Scientist: Our binder covers a mostly helical surface of a TipAS antibiotic-recognition domain-containing protein from Actinomycetota, where aromatic and greasy side chains lie among charged ones.

The target is: MSQYEQEVEKRWGDTSEYRQSKERTSRYSPADFELAKVDQEAATEAFAYAYGNSLPITSSEAQAAVIAHRDAISKWFYDCSVEMQKNLALMYVSDERFKKYYDDRLRGLAQYVHDAIVAQPN

The starting design, a 68-residue minibinder, is: PPPLSPREKARQFRRLFPEFIRAAFEYYKETGDRIAFYSFLFHMGVPSEVLEAIEEELEEEEEEEEEE

Colleague: Every structure and binding effect here is computed, not measured. Each candidate changes binder residues in the reference, our best design so far.

Scientist: What does E19T/E52D do?

Colleague: The modelled interface improves greatly, and this becomes the reference. In helix 2, T19 keeps the contact with target Y101 and adds K100. In helix 4, the shorter D52 stops resting against target E5, though their negative charges remain close. Binder L16 gains a backbone hydrogen bond to target Q40, while binder R15 loses its salt bridge to E34. Neither change can be credited alone.

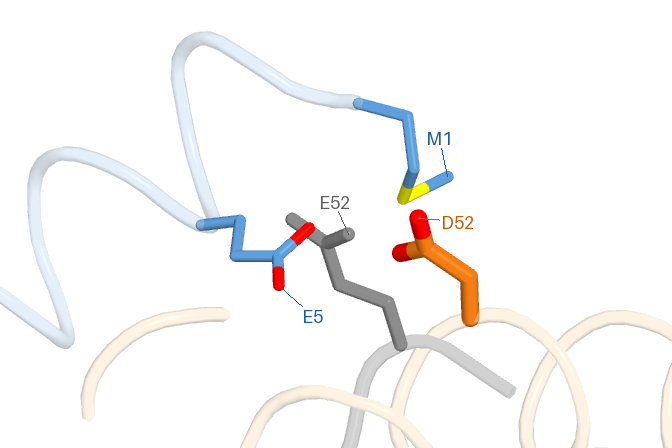
E52D is shown near target M1 and E5, with the old side chain gray, the new one orange and target residues blue. Only one of the repeated predictions is pictured each time, with dashes for its possible hydrogen bonds; the text counts only contacts that most of the models share.

Scientist: And F20Y/E26Q/E49D?

Colleague: Computed binding drops sharply. Binder F20 sits against the target's Y92, Y101 and Y102, and E26 against R97; neither replacement holds a lasting contact. Position 49 is marginal even beforehand. Perhaps the aromatic cluster has no room for an added hydroxyl, but the changes aren't separated.

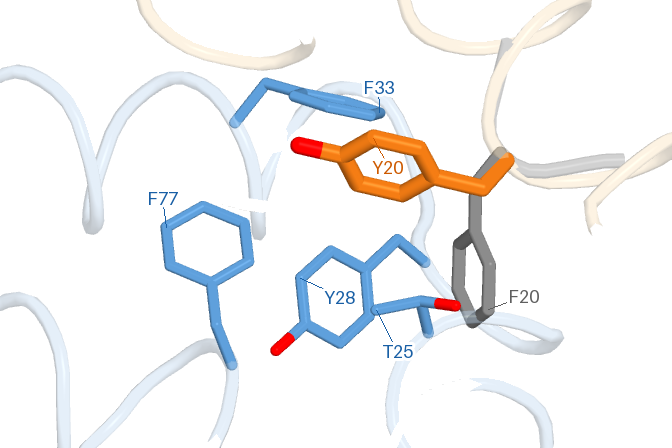
F20Y is shown with target T25, Y28, F33 and F77, the two designs superimposed.

Scientist: What about A24L/E26Y/F42Y?

Colleague: It is a far poorer predicted binder, with no reliable placement on the target. In the reference, binder A24 touches target F98, E26 meets R97, and F42 in helix 3 nestles among W12, E17, Y18 and M84. Every replacement is larger, so crowding is plausible.

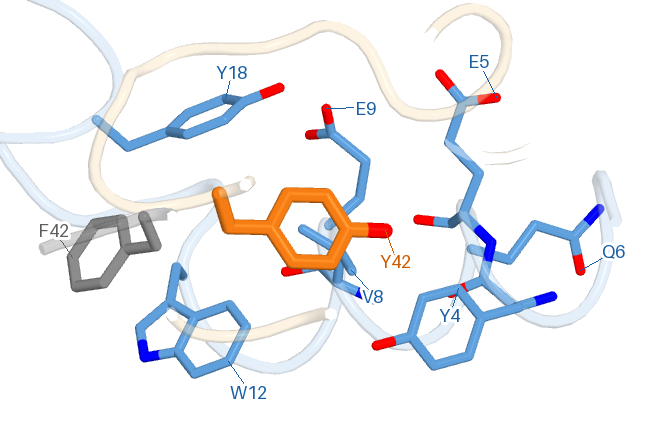
F42Y is overlaid on the reference pose beside target Y4, E5, V8, E9, W12 and Y18.

Scientist: How does L16Y/F20Y/Y27F fare?

Colleague: The modelled interface deteriorates severely, and the binding mode becomes uncertain. Binder L16, in helix 1, normally fits against target A36, K37 and F77, where tyrosine may be too bulky. Y27F trims a hydroxyl from the ring beside target F98. F20Y appears in another large loss, which makes it suspect without isolating it.

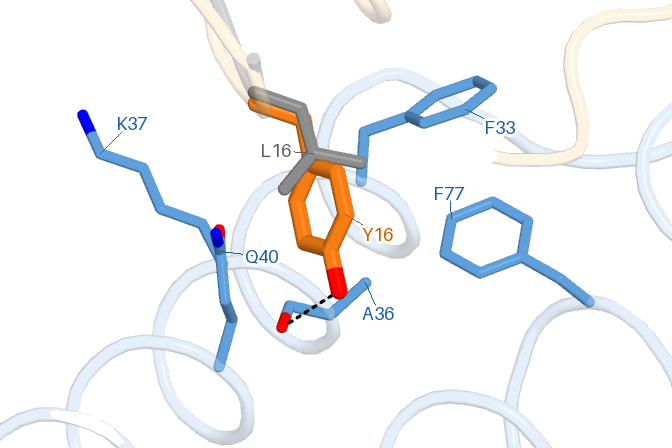
L16Y is shown with target F33, A36, K37, Q40 and F77.

Scientist: Suppose helix 3 gets Y38E/S39E/F42L.

Colleague: Computed binding holds about level, so the reference stays. Binder E38 gives up target Y4, keeps V8 and forms a salt bridge with R11. E39 still touches target W12. L42 retains target W12 and Y18, trading E17 and M84 for V8. The new charge pair may offset lost aromatic packing.

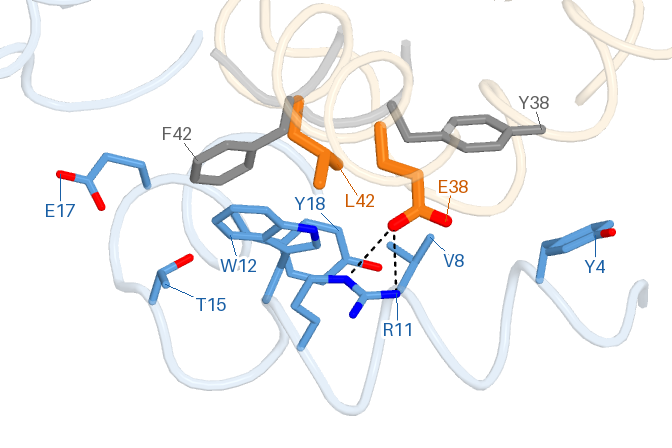
F42L and Y38E are shown among target Y4, V8, R11, W12, E17 and Y18.

Scientist: Where does F17A/E49K/E55G leave us?

Colleague: It is predicted to weaken binding greatly, and no dependable pose emerges. Alanine removes the ring that binder F17, in the loop after helix 1, lays against target Q40. Binder E49 only grazes the target and E55 makes no lasting contact, although glycine could loosen helix 4.

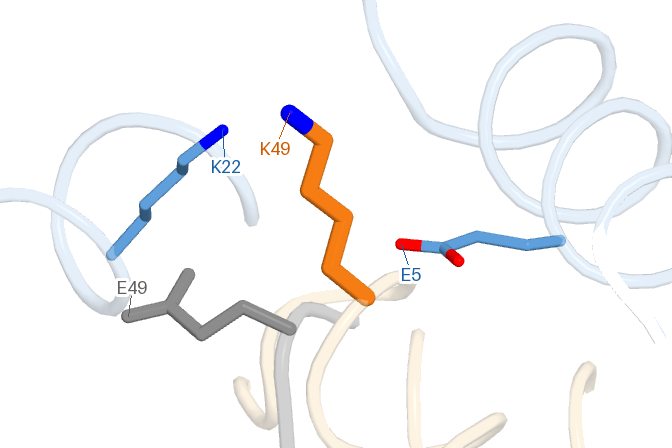
E49K is overlaid on the reference pose near target E5 and K22.

Scientist: Take F17P/F40Q/D52E.

Colleague: Computed binding falls steeply, with the binder's position unresolved. Proline removes the ring beside target Q40 and constrains the loop. F40Q puts a polar group where the binder meets target M91 and F98, and D52E lengthens the acid near target E5. Any of these could contribute.

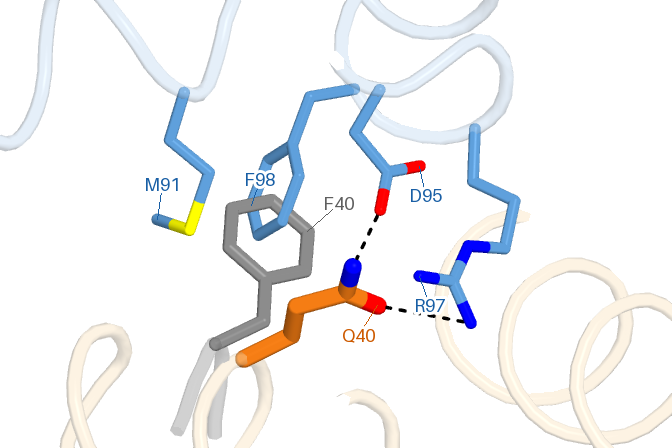
F40Q is shown with target M91, D95, R97 and F98.

Scientist: What happens with F17S/I35E?

Colleague: This is a much poorer predicted binder, and its pose shifts. Binder S17 loses target Q40, while E35 lets go of Y4, E7 and R11, which the isoleucine touches from helix 3. The neighboring binder residues R34, S39 and F42 also shed contacts, so the disturbance spreads.

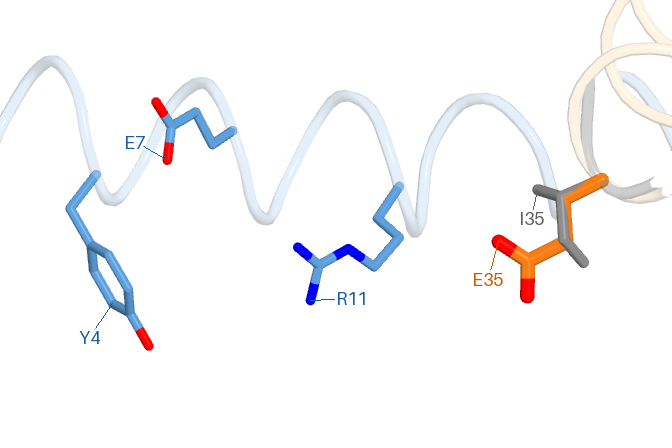
I35E is shown beside target Y4, E7 and R11.

Scientist: And Q12K/F17S?

Colleague: The modelled interface deteriorates drastically, and the binder docks differently. Binder Q12 lies on target P30 and F33, whereas K12 ends up at E5 and V8. S17 leaves target Q40 and just brushes K22. Every candidate replacing F17 fares badly, suggesting its ring supports the loop or the pose, though it never changes alone.

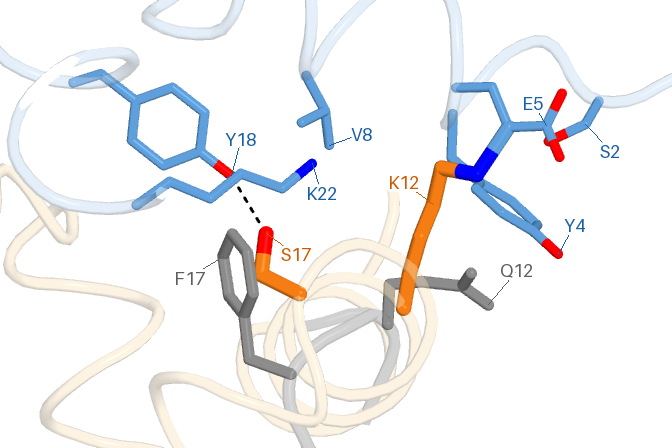
Q12K and F17S are shown with target S2, Y4, E5, V8, Y18 and K22, the two designs superimposed.

Scientist: What comes of I35E/S48E?

Colleague: Predicted binding is essentially unchanged, and the reference stands. Binder E35 exchanges the isoleucine's contacts for a faint touch on target W12. In helix 4, E48 stays against target Y18 but lacks the serine's hydrogen bond. Since I35E is tolerated here, F17S looks the likelier cause of the loss with F17S/I35E.

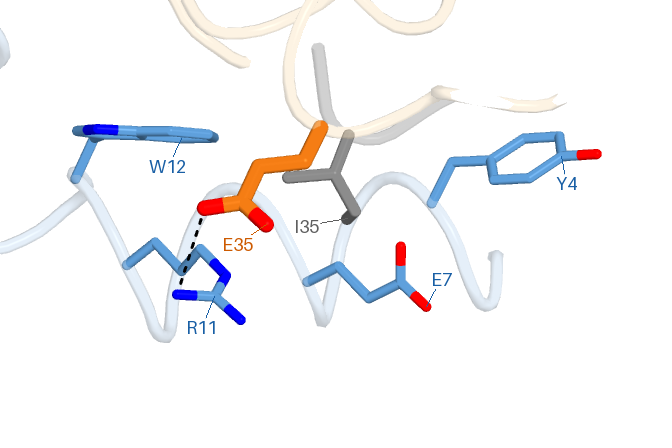
I35E is shown with target Y4, E7, R11 and W12.

Scientist: How about F40Q/H43M/S48E?

Colleague: It is predicted to strengthen binding, and all three changes enter the reference. In helix 3, M43 keeps the backbone hydrogen bond to target Y78 and the contacts with M84, N87, L88 and M91, losing histidine's hydrogen bond to N87. Flexible, nonpolar methionine may suit this largely greasy patch. Binder Q40 still meets target M91 and F98, so no ring is required there. E48 rests on target Y18, and binder K9 gains a hydrogen bond to the backbone of target T25. The credit belongs to the set.

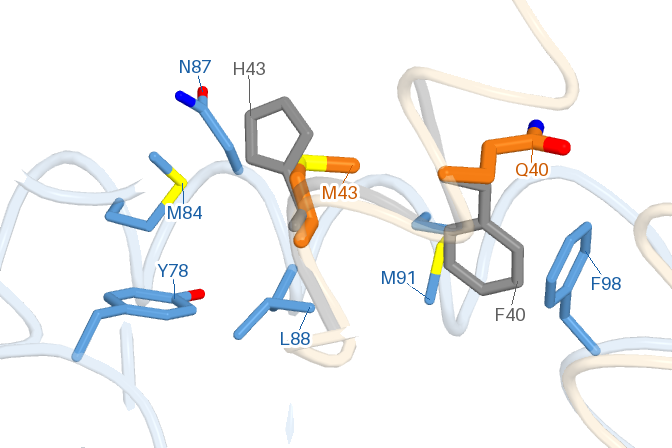
H43M and F40Q are shown with target Y78, M84, N87, L88, M91 and F98.

Scientist: What does E30D/L51I give?

Colleague: Computed binding scarcely moves, so neither change is kept. Binder D30, in helix 2, preserves the salt bridge to target R97, suggesting that either acid can reach it. I51 loses the leucine's already faint contact with target Y18, and binder E48 slips off that ring too.

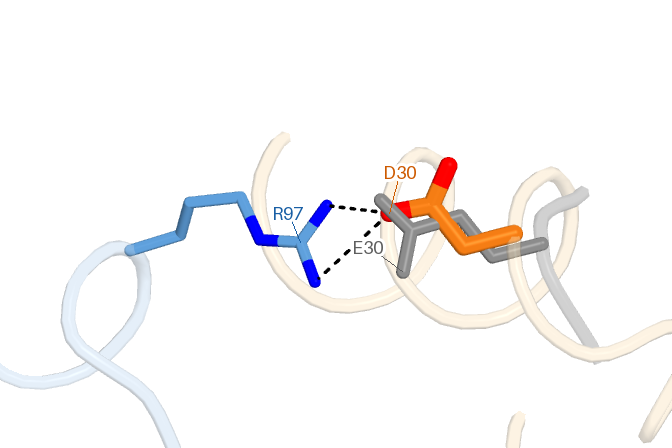
E30D is shown with target R97.

Scientist: Consider P3Y/L16Q.

Colleague: It is predicted to diminish binding sharply, leaving no trustworthy pose. In the reference, binder P3 touches target R27 from the opening loop, and L16 fills the space by A36, K37 and F77. Glutamine may be too polar there. With the tyrosine result, that hints at a preference for leucine, though both come with other changes.

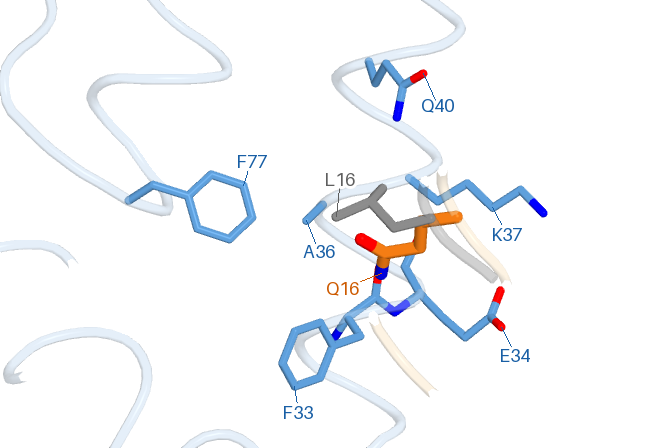
L16Q is overlaid on the reference pose with target F33, E34, A36, K37, Q40 and F77.

Scientist: And Q12H/S39G?

Colleague: Computed binding goes down. Binder H12 touches target P30 and F33 just as glutamine does, and G39 swaps light contacts with R11 and W12 for one with V8. These contacts don't explain the loss; glycine might destabilize helix 3.

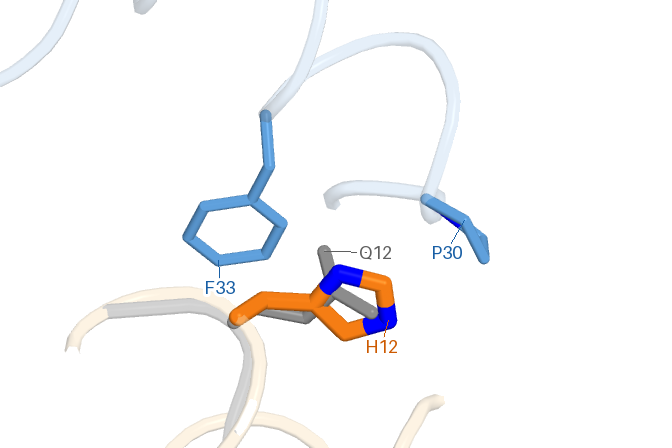
Q12H is shown beside target P30 and F33.

Scientist: What is the result of P1W/E49K?

Colleague: It is a poorer predicted binder. Binder P1 only skims target R27 and E49 skims K22, and neither replacement finds a stable partner. Lysine could be repelled by K22, but such marginal contacts leave the cause unclear.

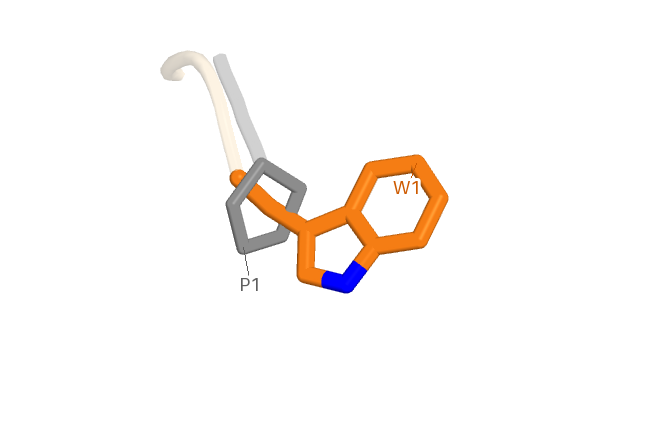
P1W is shown with no target residue close enough to draw.

Scientist: What about Y27I/D52E?

Colleague: This is predicted to boost binding, and it becomes the reference. Binder Y27 has only glancing contact with target D95 and R97, while I27 settles against D95 and F98, perhaps because it is more compact. Nearby, binder E26 gains a salt bridge to R97. E52 restores the starting residue and makes a backbone hydrogen bond with target E5, despite their like charges. The individual contributions are unresolved.

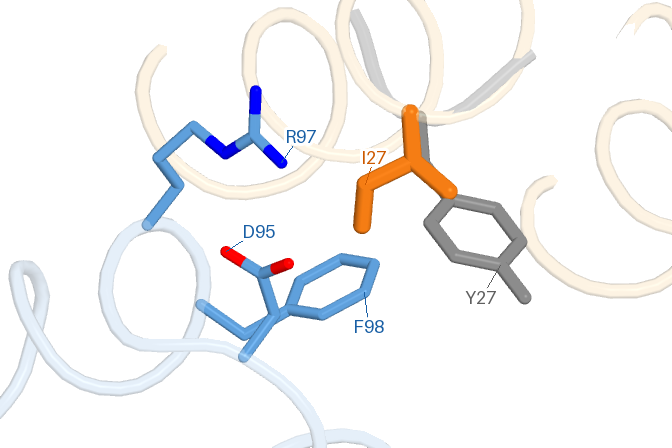
Y27I is shown with target D95, R97 and F98.

Scientist: Which design is best overall?

Colleague: That one, carrying E19T/Y27I/F40Q/H43M/S48E relative to the start. It is a far better predicted binder, with a confidently modelled interface.

Its sequence is: PPPLSPREKARQFRRLFPTFIRAAFEIYKETGDRIAFYSQLFMMGVPEEVLEAIEEELEEEEEEEEEE

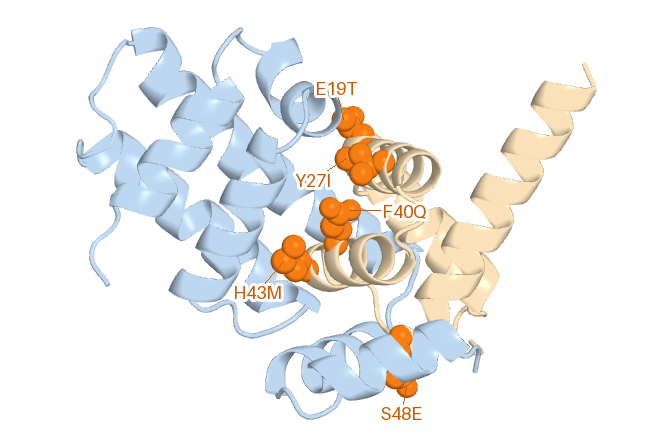
The whole final complex shows the target in pale blue, the binder in pale orange and side chains differing from the start as orange spheres.

Scientist: So what does this target want from a binder?

Colleague: The predictions favor a nonpolar core of contacts: binder F13 and L16 against target F77, F17 by target Q40, and F20 among target Y92, F98 and Y101. Around target F98 they favor small alanines at binder 23 and 24 and isoleucine at 27, with threonine at 19 beside target K100 and Y101. Binder 42 suits phenylalanine, or possibly leucine, against target W12 and Y18, and 43 suits methionine against M84, L88 and M91. Acids at binder 26 and 30 pair with target R97, while 35, 38, 40 and 48 can accept polar side chains.

The predictions argue against replacing binder F17, putting tyrosine at 20, making 16 bulky or polar, and, more tentatively, placing glycine in helices. Because the changes come in groups, each of these preferences remains an inference.